# Reshaping a nanobody against Mhar_1586

The target is the UPF0201 protein Mhar_1586 from Methanotrichaceae, possibly a single domain of it: MIEVSLRAAVRPTESPEKVAGALEALFPGIEVDAEGGFISGRGGAASLAAFHRLLREQRILDTARSVMLQGVVADAVQFRLNKQAATVGRINFPPEEEPLGSIHVEIRGGPSLIDWLAPRTVDGKPIEEIELEDGDHV

The starting binder is a 118-residue nanobody: QVQLQESGGGLVQAGGSLRLSCAASGTISSFYPMGWYRQAPGKEREFVATIDSEGAADYADSVKGRFTISRDNAKNTVYLQMNSLKPEDTAVYYCAVLDYFSQRPLYWGQGTQVTVSS

Predicted structure:
């Protein structure tokens, strides 16, 4: 079962709607909620469809794989995304803290999750595309 | 394993100031927020302030405007500047590392006593 959790701060110079829009741009269908100066999002496998596609369109699978492997914590994968890039539908993995803060992402999806999102590549092309079993396909 | 060491507590007159520090040792992902909680005698431990690695801070209503949390990621250290202290602020102050999404504490320090005399 895939579980997606998102959280991003709403800085004083930002609108909550813009921050929620950034989450929804990369994870369409994510259920957002505003709480205490933050926007939170929750979703399942369907919320990852656009993100999965964008990783390939932007040709950033190698970067994504490296970031995700470094972000493995217990049975989850944690990483950050650039909030401003997300507002225009672009994925960017910031290496350092961002002035306006990042989108914080946690995905639980079992041992094949990273291979499904960001498979190994040769010349930027996936060696093998896999499918997730017990899909949360909707 | 993460170990947290608080310092900076003590006795201070009402209206005074103290600065607490908490250094973390061990492997801590910068992903995790750090924060402060406090516990007065006979009361439950209560939230005071939290700050994530990117500087987003949150405060309990009872301390807003008087306390400021800050963080030095290079030193894995979090600070709590406490101004305009009141006798009601008297408590043991605990440093914590939190889960970013649930905001629940994962690791605690041993605590440092703050006593505010009237």
């Amino acid at each position: 079962m895939i579980e997606v959790s998102l959280r991003a701060a709403v800085r004083p110079t930002e609108s909550p709607e813009k921050v929620a829009g950034a989450l929804e741009a990369l994870f369409p269908g994510i259920e957002v909620d505003a709480e205490g100066g933050f926007i939170s999002g929750r979703g399942g496998a369907a919320s990852l469809a656009a993100f999965h596609r964008l990783l390939r369109e932007q040709r950033i699978l190698d970067t994504a794989r490296s970031v995700m492997l470094q972000g493995v914590v217990a049975d989850a994968v944690q990483f950050r995304l650039n909030k401003q890039a997300a507002t225009v539908g672009r994925i960017n993995f910031p290496p350092e803290e961002e002035p306006l803060g990042s989108i914080h992402v946690e995905i639980r999806g079992g041992p094949s999750l990273i291979d499904w999102l960001a498979p190994r590549t040769v010349d930027g092309k996936p060696i093998e595309e896999i499918e997730l079993e017990d899909g949360d396909h909707v | 394993q993460v170990q947290l060491q608080e310092s900076g507590g003590g006795l201070v007159q009402a209206g005074g100031s103290l600065r607490l520090s908490c250094a973390a040792s061990g492997t801590i992902s910068s992903f995790y927020p750090m924060g402060w909680y406090r516990q007065a005698p006979g009361k439950e431990r209560e939230f005071v302030a939290t700050i994530d690695s990117e500087g987003a801070a949150d405060y309990a209503d009872s301390v807003k405007g008087r306390f400021t949390i800050s963080r030095d990621n290079a030193k894995n250290t979090v600070y709590l500047q406490m101004n305009s202290l009141k006798p009601e602020d008297t408590a043991v102050y605990y440093c914590a590392v939190l889960d970013y999404f649930s905001q629940r504490p994962l690791y605690w320090g041993q605590g440092t006593q703050v006593t505010v005399s009237s």

Numbering runs sequentially along each chain, not by an antibody scheme. All structures and binding effects here are computed, not measured.

The site combines target strands, carrying Arg7, Phe38, Gln78 to Arg80 and His104 to Glu106, with loops carrying Arg11 and Glu96 to Ser102. The nanobody meets it mainly through its three binding loops: Phe31 in CDR1, Glu54 and Ala56 in CDR2, and Tyr100, Phe101 and Gln103 in CDR3. Each candidate is made from, and compared with, the current lead, initially the starting design.

## Tyr32→Gln and Ala56→Gly

Q: Binder Tyr32 grazes the target's Val73 and Gln78, while Ala56 rests on its Phe38. What happens when both shrink?

A: Computed binding goes down sharply, and no reliable pose emerges. Glycine removes a methyl group and loosens the backbone, which may hurt, but the two substitutions cannot be separated here.

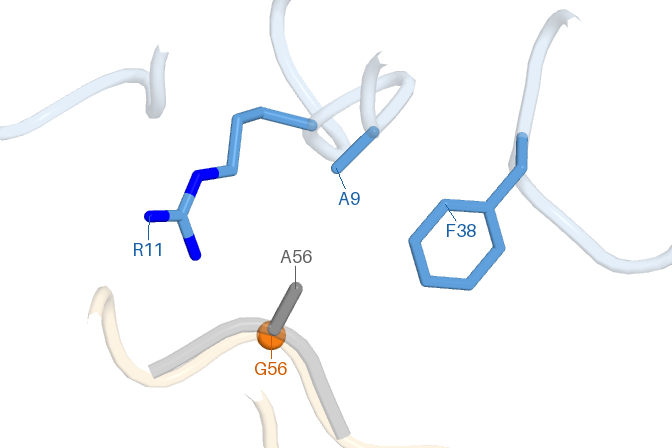
Ala56→Gly, laid onto the earlier design's pose, with the old side chain in gray, the new residue in orange and target Ala9, Arg11 and Phe38 in blue. These views use one predicted model apiece and draw its polar contacts as dashes; the discussion ignores those that don't recur across predictions.

## Tyr32→Phe and Gly55→Gln

Q: Binder Gly55 lies just within reach of target Arg11. What if it gains a side chain while the lightly engaged Tyr32 loses its hydroxyl?

A: The candidate is expected to be a weaker binder. Its placement is uncertain, so contacts offer no explanation.

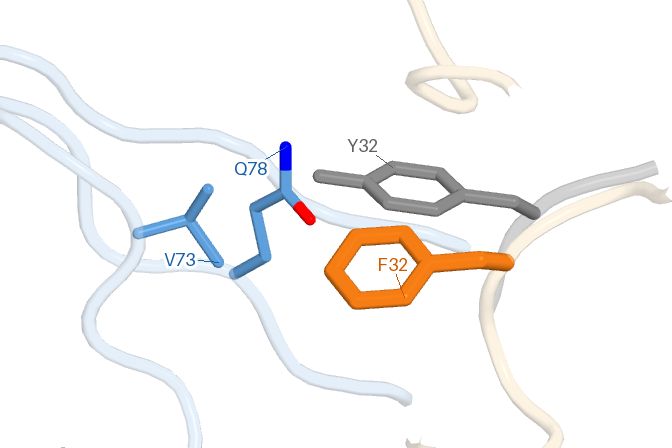
Tyr32→Phe near target Val73 and Gln78.

## Phe31→Leu and Tyr32→Phe

Q: Binder Phe31 lies against target Gln78, Phe79, Arg80 and His104. How does leucine fare there, with phenylalanine replacing the peripheral Tyr32?

A: This is a predicted loss, again without a dependable pose. Leucine is hydrophobic but lacks a flat ring, one possible cause. The starting design stays.

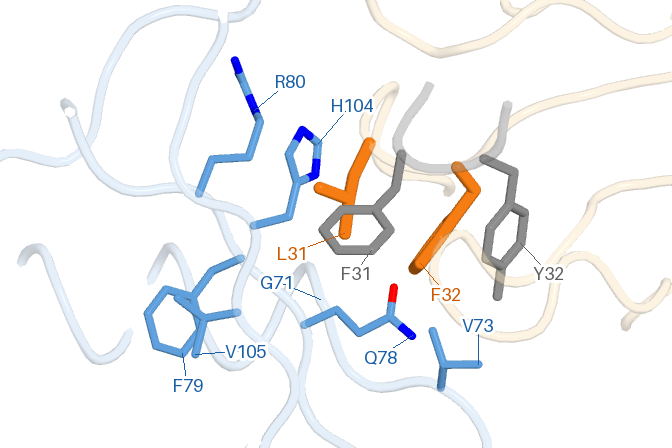
Phe31→Leu and Tyr32→Phe, with target residues including Val73, Gln78, Arg80 and His104.

## Asp52→Val and Tyr100→Ala

Q: Binder Asp52 brushes target Phe38 and His104, and Tyr100 leans on Arg7 and His104. What do small nonpolar replacements do?

A: The candidate is predicted to bind far more weakly and cannot be placed with confidence. Removing a ring that can stack on arginine may be costly, though valine could share the blame.

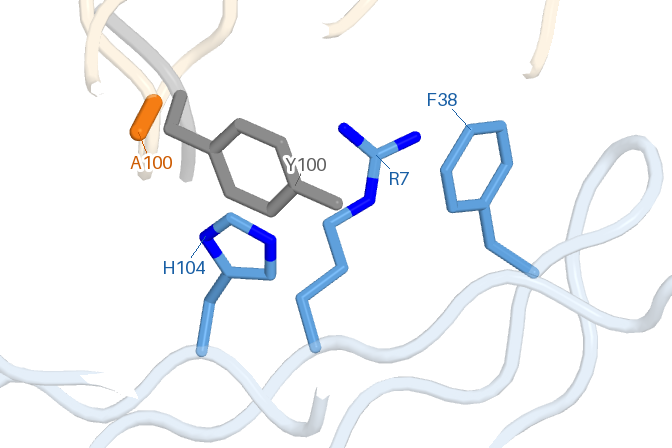
Tyr100→Ala, laid onto the earlier design's pose, beside target Arg7, Phe38 and His104.

## Pro33→Glu

Q: Binder Pro33, in CDR1, has no consistent contact with the target. Does glutamate change anything?

A: Computed binding goes up, making this the current lead. Glu33 just reaches target Arg7 and Phe38, and its negative charge plausibly suits the arginine. Binder Asp58 and Tyr100 gain contact with target Gly36 and Phe38 respectively, while Phe101 lets go of Leu6 and Arg7.

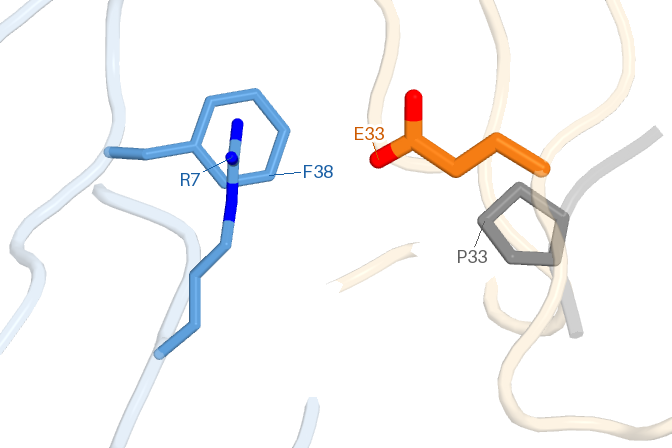
Pro33→Glu beside target Arg7 and Phe38.

## Ala56→Gly

Q: Binder Ala56 still sits against target Phe38. What does glycine do on its own?

A: The result is a predicted loss. Gly56 only skims Ala9, Arg11 and Phe38, suggesting that the methyl group supplied useful packing. Target His104 also switches its hydrogen bond from binder Tyr100 to Glu54.

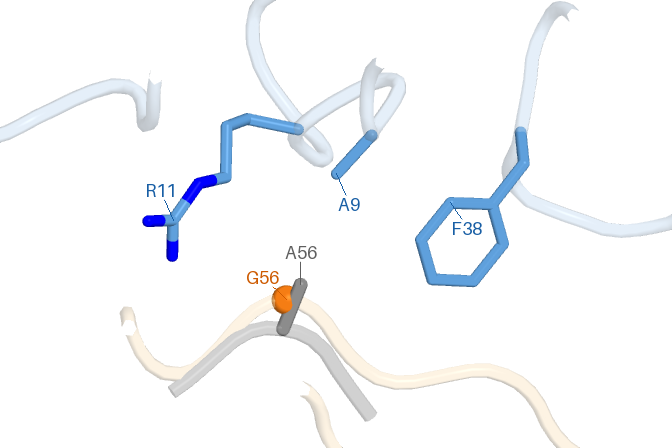
Ala56→Gly near target Ala9, Arg11 and Phe38.

## Phe31→Ser

Q: The ring of binder Phe31 covers target Gln78 to Arg80 and His104. What follows from a small polar replacement?

A: The candidate is expected to be a weaker binder. Ser31 hydrogen-bonds to Gln78, which apparently cannot repay the lost packing. His104 again trades Tyr100 for Glu54.

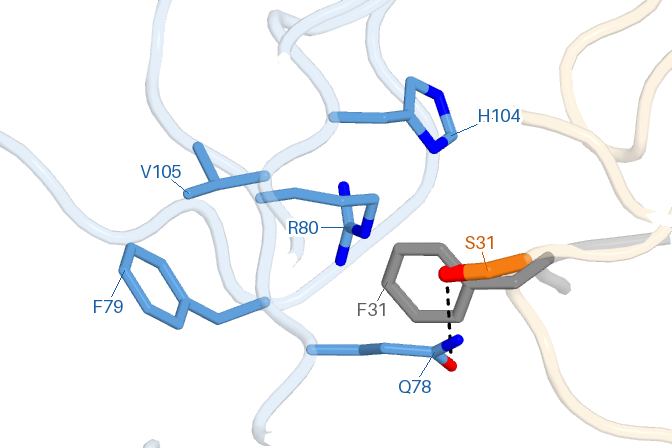
Phe31→Ser, with target Gln78, Phe79, Arg80, His104 and Val105.

## Tyr32→Gln and Ala57→Pro

Q: In the current lead, neither binder Tyr32 nor Ala57 keeps a steady hold on the target. What comes of changing both?

A: The pair is predicted to bind more tightly and becomes the current lead. Gln32 has no lasting contact and Pro57 at most grazes target Phe38, so contacts explain little. Proline might stiffen CDR2, but neither substitution can claim the credit alone.

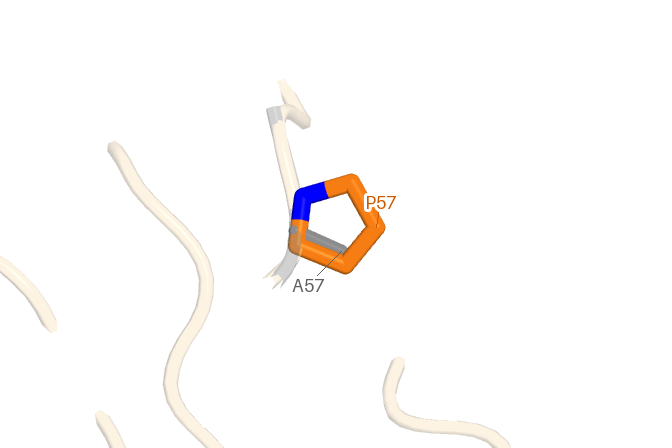
Ala57→Pro, with no target residue close enough to be drawn.

## Phe31→Ala and Asp58→Trp

Q: Binder Phe31 spans the patch around target Arg80, and Asp58 meets Gly36 and Phe38. What if one loses a ring and the other gains one?

A: Computed binding drops steeply. Ala31 retains only Gln78, while Trp58 touches the same residues as the aspartate did. The uncovered patch is a likely cause, although tryptophan may contribute.

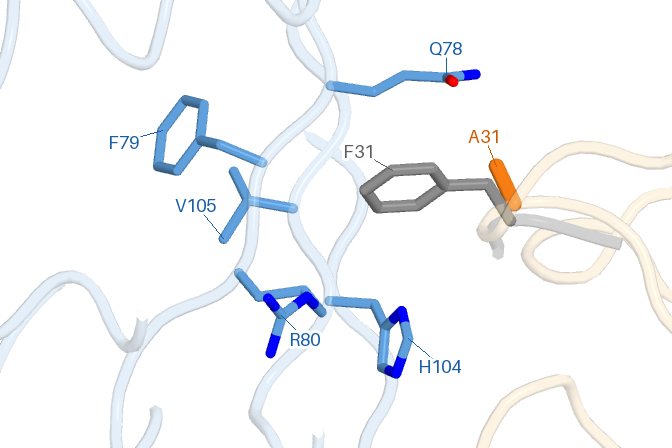
Phe31→Ala, with target Gln78, Phe79, Arg80, His104 and Val105.

## Ser53→Tyr and Ala56→Ile

Q: Binder Ser53 lightly touches target Glu97 and His104, and Ala56 contacts Phe38. How do larger side chains fare?

A: They bring a predicted gain and are carried forward. Ile56 packs against target Arg11 and Gly101, whereas Tyr53 only brushes Glu97. Binder Glu54 adds contact with Glu97 and a hydrogen bond to the Glu98 backbone, while the Asp58–Gly36 and Tyr100–Phe38 contacts disappear. CDR2 seems to settle against the target's loops, though either substitution could be responsible.

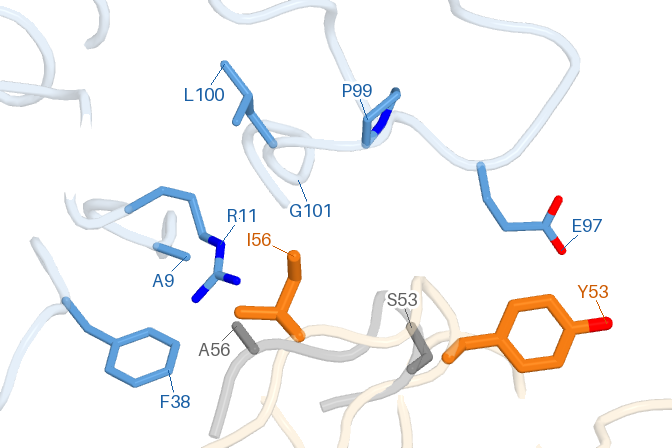
Ala56→Ile and Ser53→Tyr, with target residues including Arg11, Phe38, Glu97 and Gly101.

## Phe31→Leu and Glu54→Gln

Q: Binder Glu54 forms a salt bridge with target Arg80 and hydrogen bonds with Glu98 and Ser102. What if it turns neutral while Phe31, also against Arg80, becomes leucine?

A: The candidate is expected to be a much weaker binder, and no trustworthy pose is found. Glutamine cannot form a salt bridge, a plausible cost, but the leucine confounds that reading.

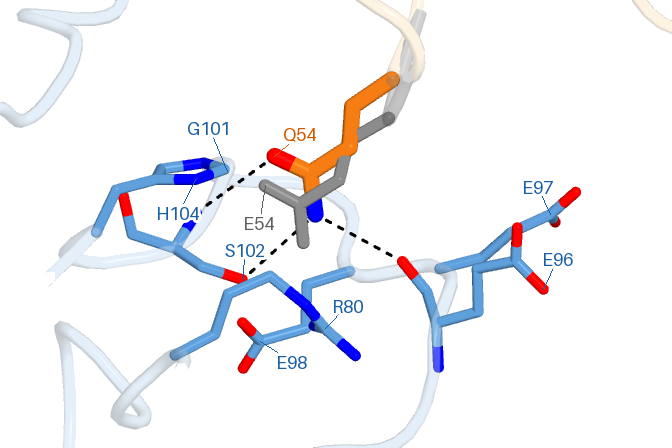
Glu54→Gln, with target residues including Arg80, Glu98, Ser102 and His104.

## Ile56→Ala

Q: Binder Ile56 nestles against target Arg11 and Gly101. What does returning to alanine do?

A: Computed binding goes down. Ala56 makes only glancing contact with Ala9, Arg11 and Phe38, and new contacts elsewhere, including Tyr100 on Phe38, do not compensate. This isolates isoleucine's contribution: it probably fills space that alanine and glycine leave open.

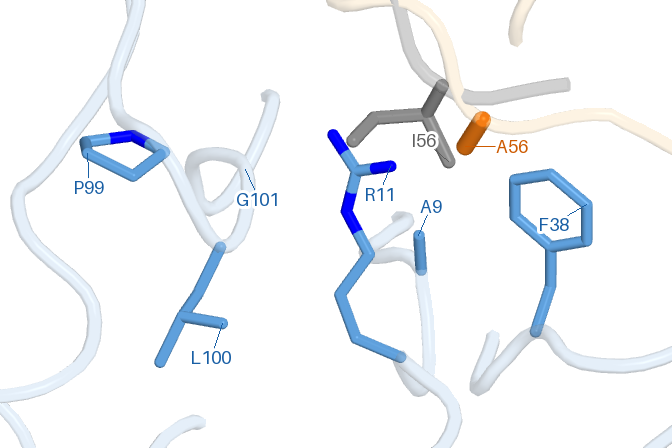
Ile56→Ala, with target residues including Arg11, Phe38 and Gly101.

## Phe31→Thr and Asp52→Asn

Q: Binder Phe31 packs across the target strands, and Asp52 is at the edge of His104. What do neutral polar residues do here?

A: The predicted loss is large. Thr31 touches and hydrogen-bonds to Gln78 only, and Asn52 has no stable partner. Binder Glu54 loses its backbone bond to target Glu98 and sits near that residue's like charge. Lost packing and repulsion may both matter, and neither substitution is isolated.

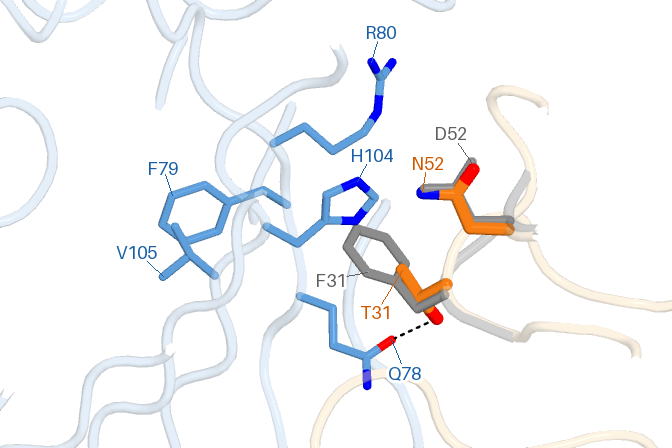
Phe31→Thr and Asp52→Asn, with target residues including Gln78, Arg80 and His104.

## Phe31→Ser

Q: Binder Phe31 still touches target Gln78 to Arg80 and His104. How does serine fare now that CDR2 has changed?

A: It is predicted to bind more weakly here too. Ser31 again bonds to Gln78, and Tyr100 again gives up its bond to His104. The ring's value seems to persist across backgrounds.

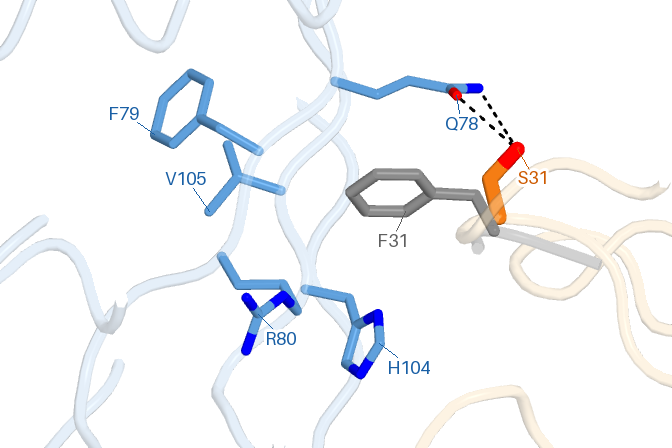
Phe31→Ser, with target Gln78, Phe79, Arg80, His104 and Val105.

## Phe31→Trp

Q: What if a larger aromatic takes over binder Phe31's place on target Gln78, Phe79, Arg80 and His104?

A: Computed binding falls a long way. Trp31 touches the same residues, and binder Phe101 even regains Leu6 and Arg7, so contacts do not explain the drop. Since smaller residues also lose, the spot may fit phenylalanine's shape specifically.

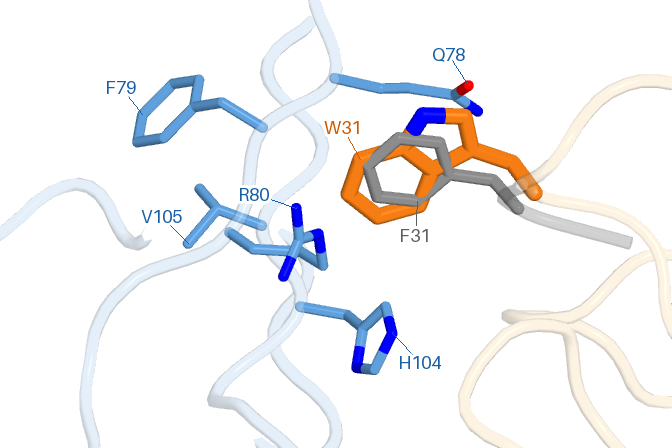
Phe31→Trp, with target Gln78, Phe79, Arg80, His104 and Val105.

## Phe31→Leu and Tyr53→Arg

Q: Binder Tyr53 brushes target Glu97. What does a positive charge there do, alongside leucine in place of the strand-covering Phe31?

A: This candidate is expected to be a far weaker binder. Arg53 finds no steady partner, and Leu31 keeps Gln78 and His104 but misses Phe79 and Arg80. Binder Glu54 also slips off Glu97. Thinner packing is a likely factor, though both substitutions may count.

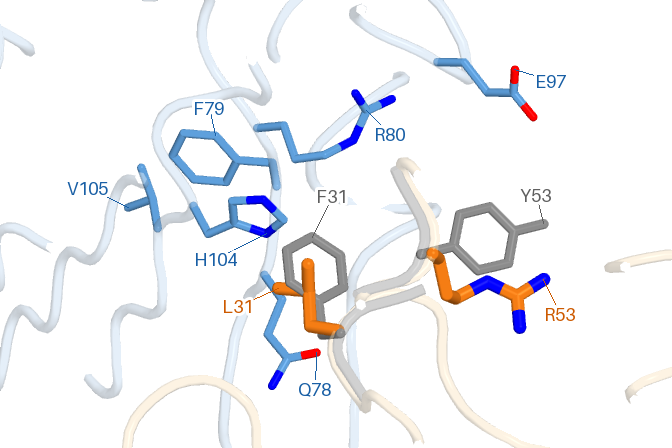
Phe31→Leu and Tyr53→Arg, with target residues including Gln78, Arg80, Glu97 and His104.

## The final design

The best design carries Tyr32→Gln, Pro33→Glu, Ser53→Tyr, Ala56→Ile and Ala57→Pro: QVQLQESGGGLVQAGGSLRLSCAASGTISSFQEMGWYRQAPGKEREFVATIDYEGIPDYADSVKGRFTISRDNAKNTVYLQMNSLKPEDTAVYYCAVLDYFSQRPLYWGQGTQVTVSS

It is predicted to bind much more tightly than the start. Its interface is modelled with confidence, and binder Glu33 now forms a salt bridge with target Arg7.

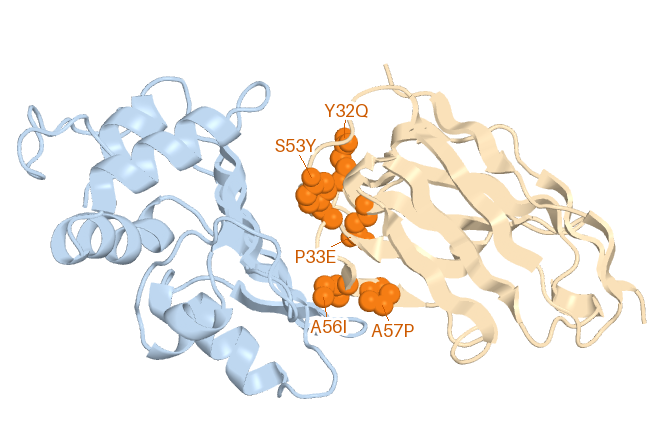
The final complex, with the target pale blue, the binder pale orange and side chains that differ from the start as orange spheres.

## What this target wants

The predictions favor phenylalanine at binder position 31, over target Gln78 to Arg80 and His104. They favor glutamate at 33, facing Arg7, and a larger hydrophobic side chain, isoleucine, at 56 against Arg11 and Gly101.

The models also support keeping binder Glu54 paired with Arg80 and the aromatic Tyr100 and Phe101 on the strands, although the first two changed only in pairs and Phe101 never changed. Gln32, Tyr53 and Pro57 belong to improved designs, but their individual worth is unresolved.

The predictions argue against shrinking position 56 and against replacing Phe31, whether with a small polar residue, an aliphatic one or a bigger ring.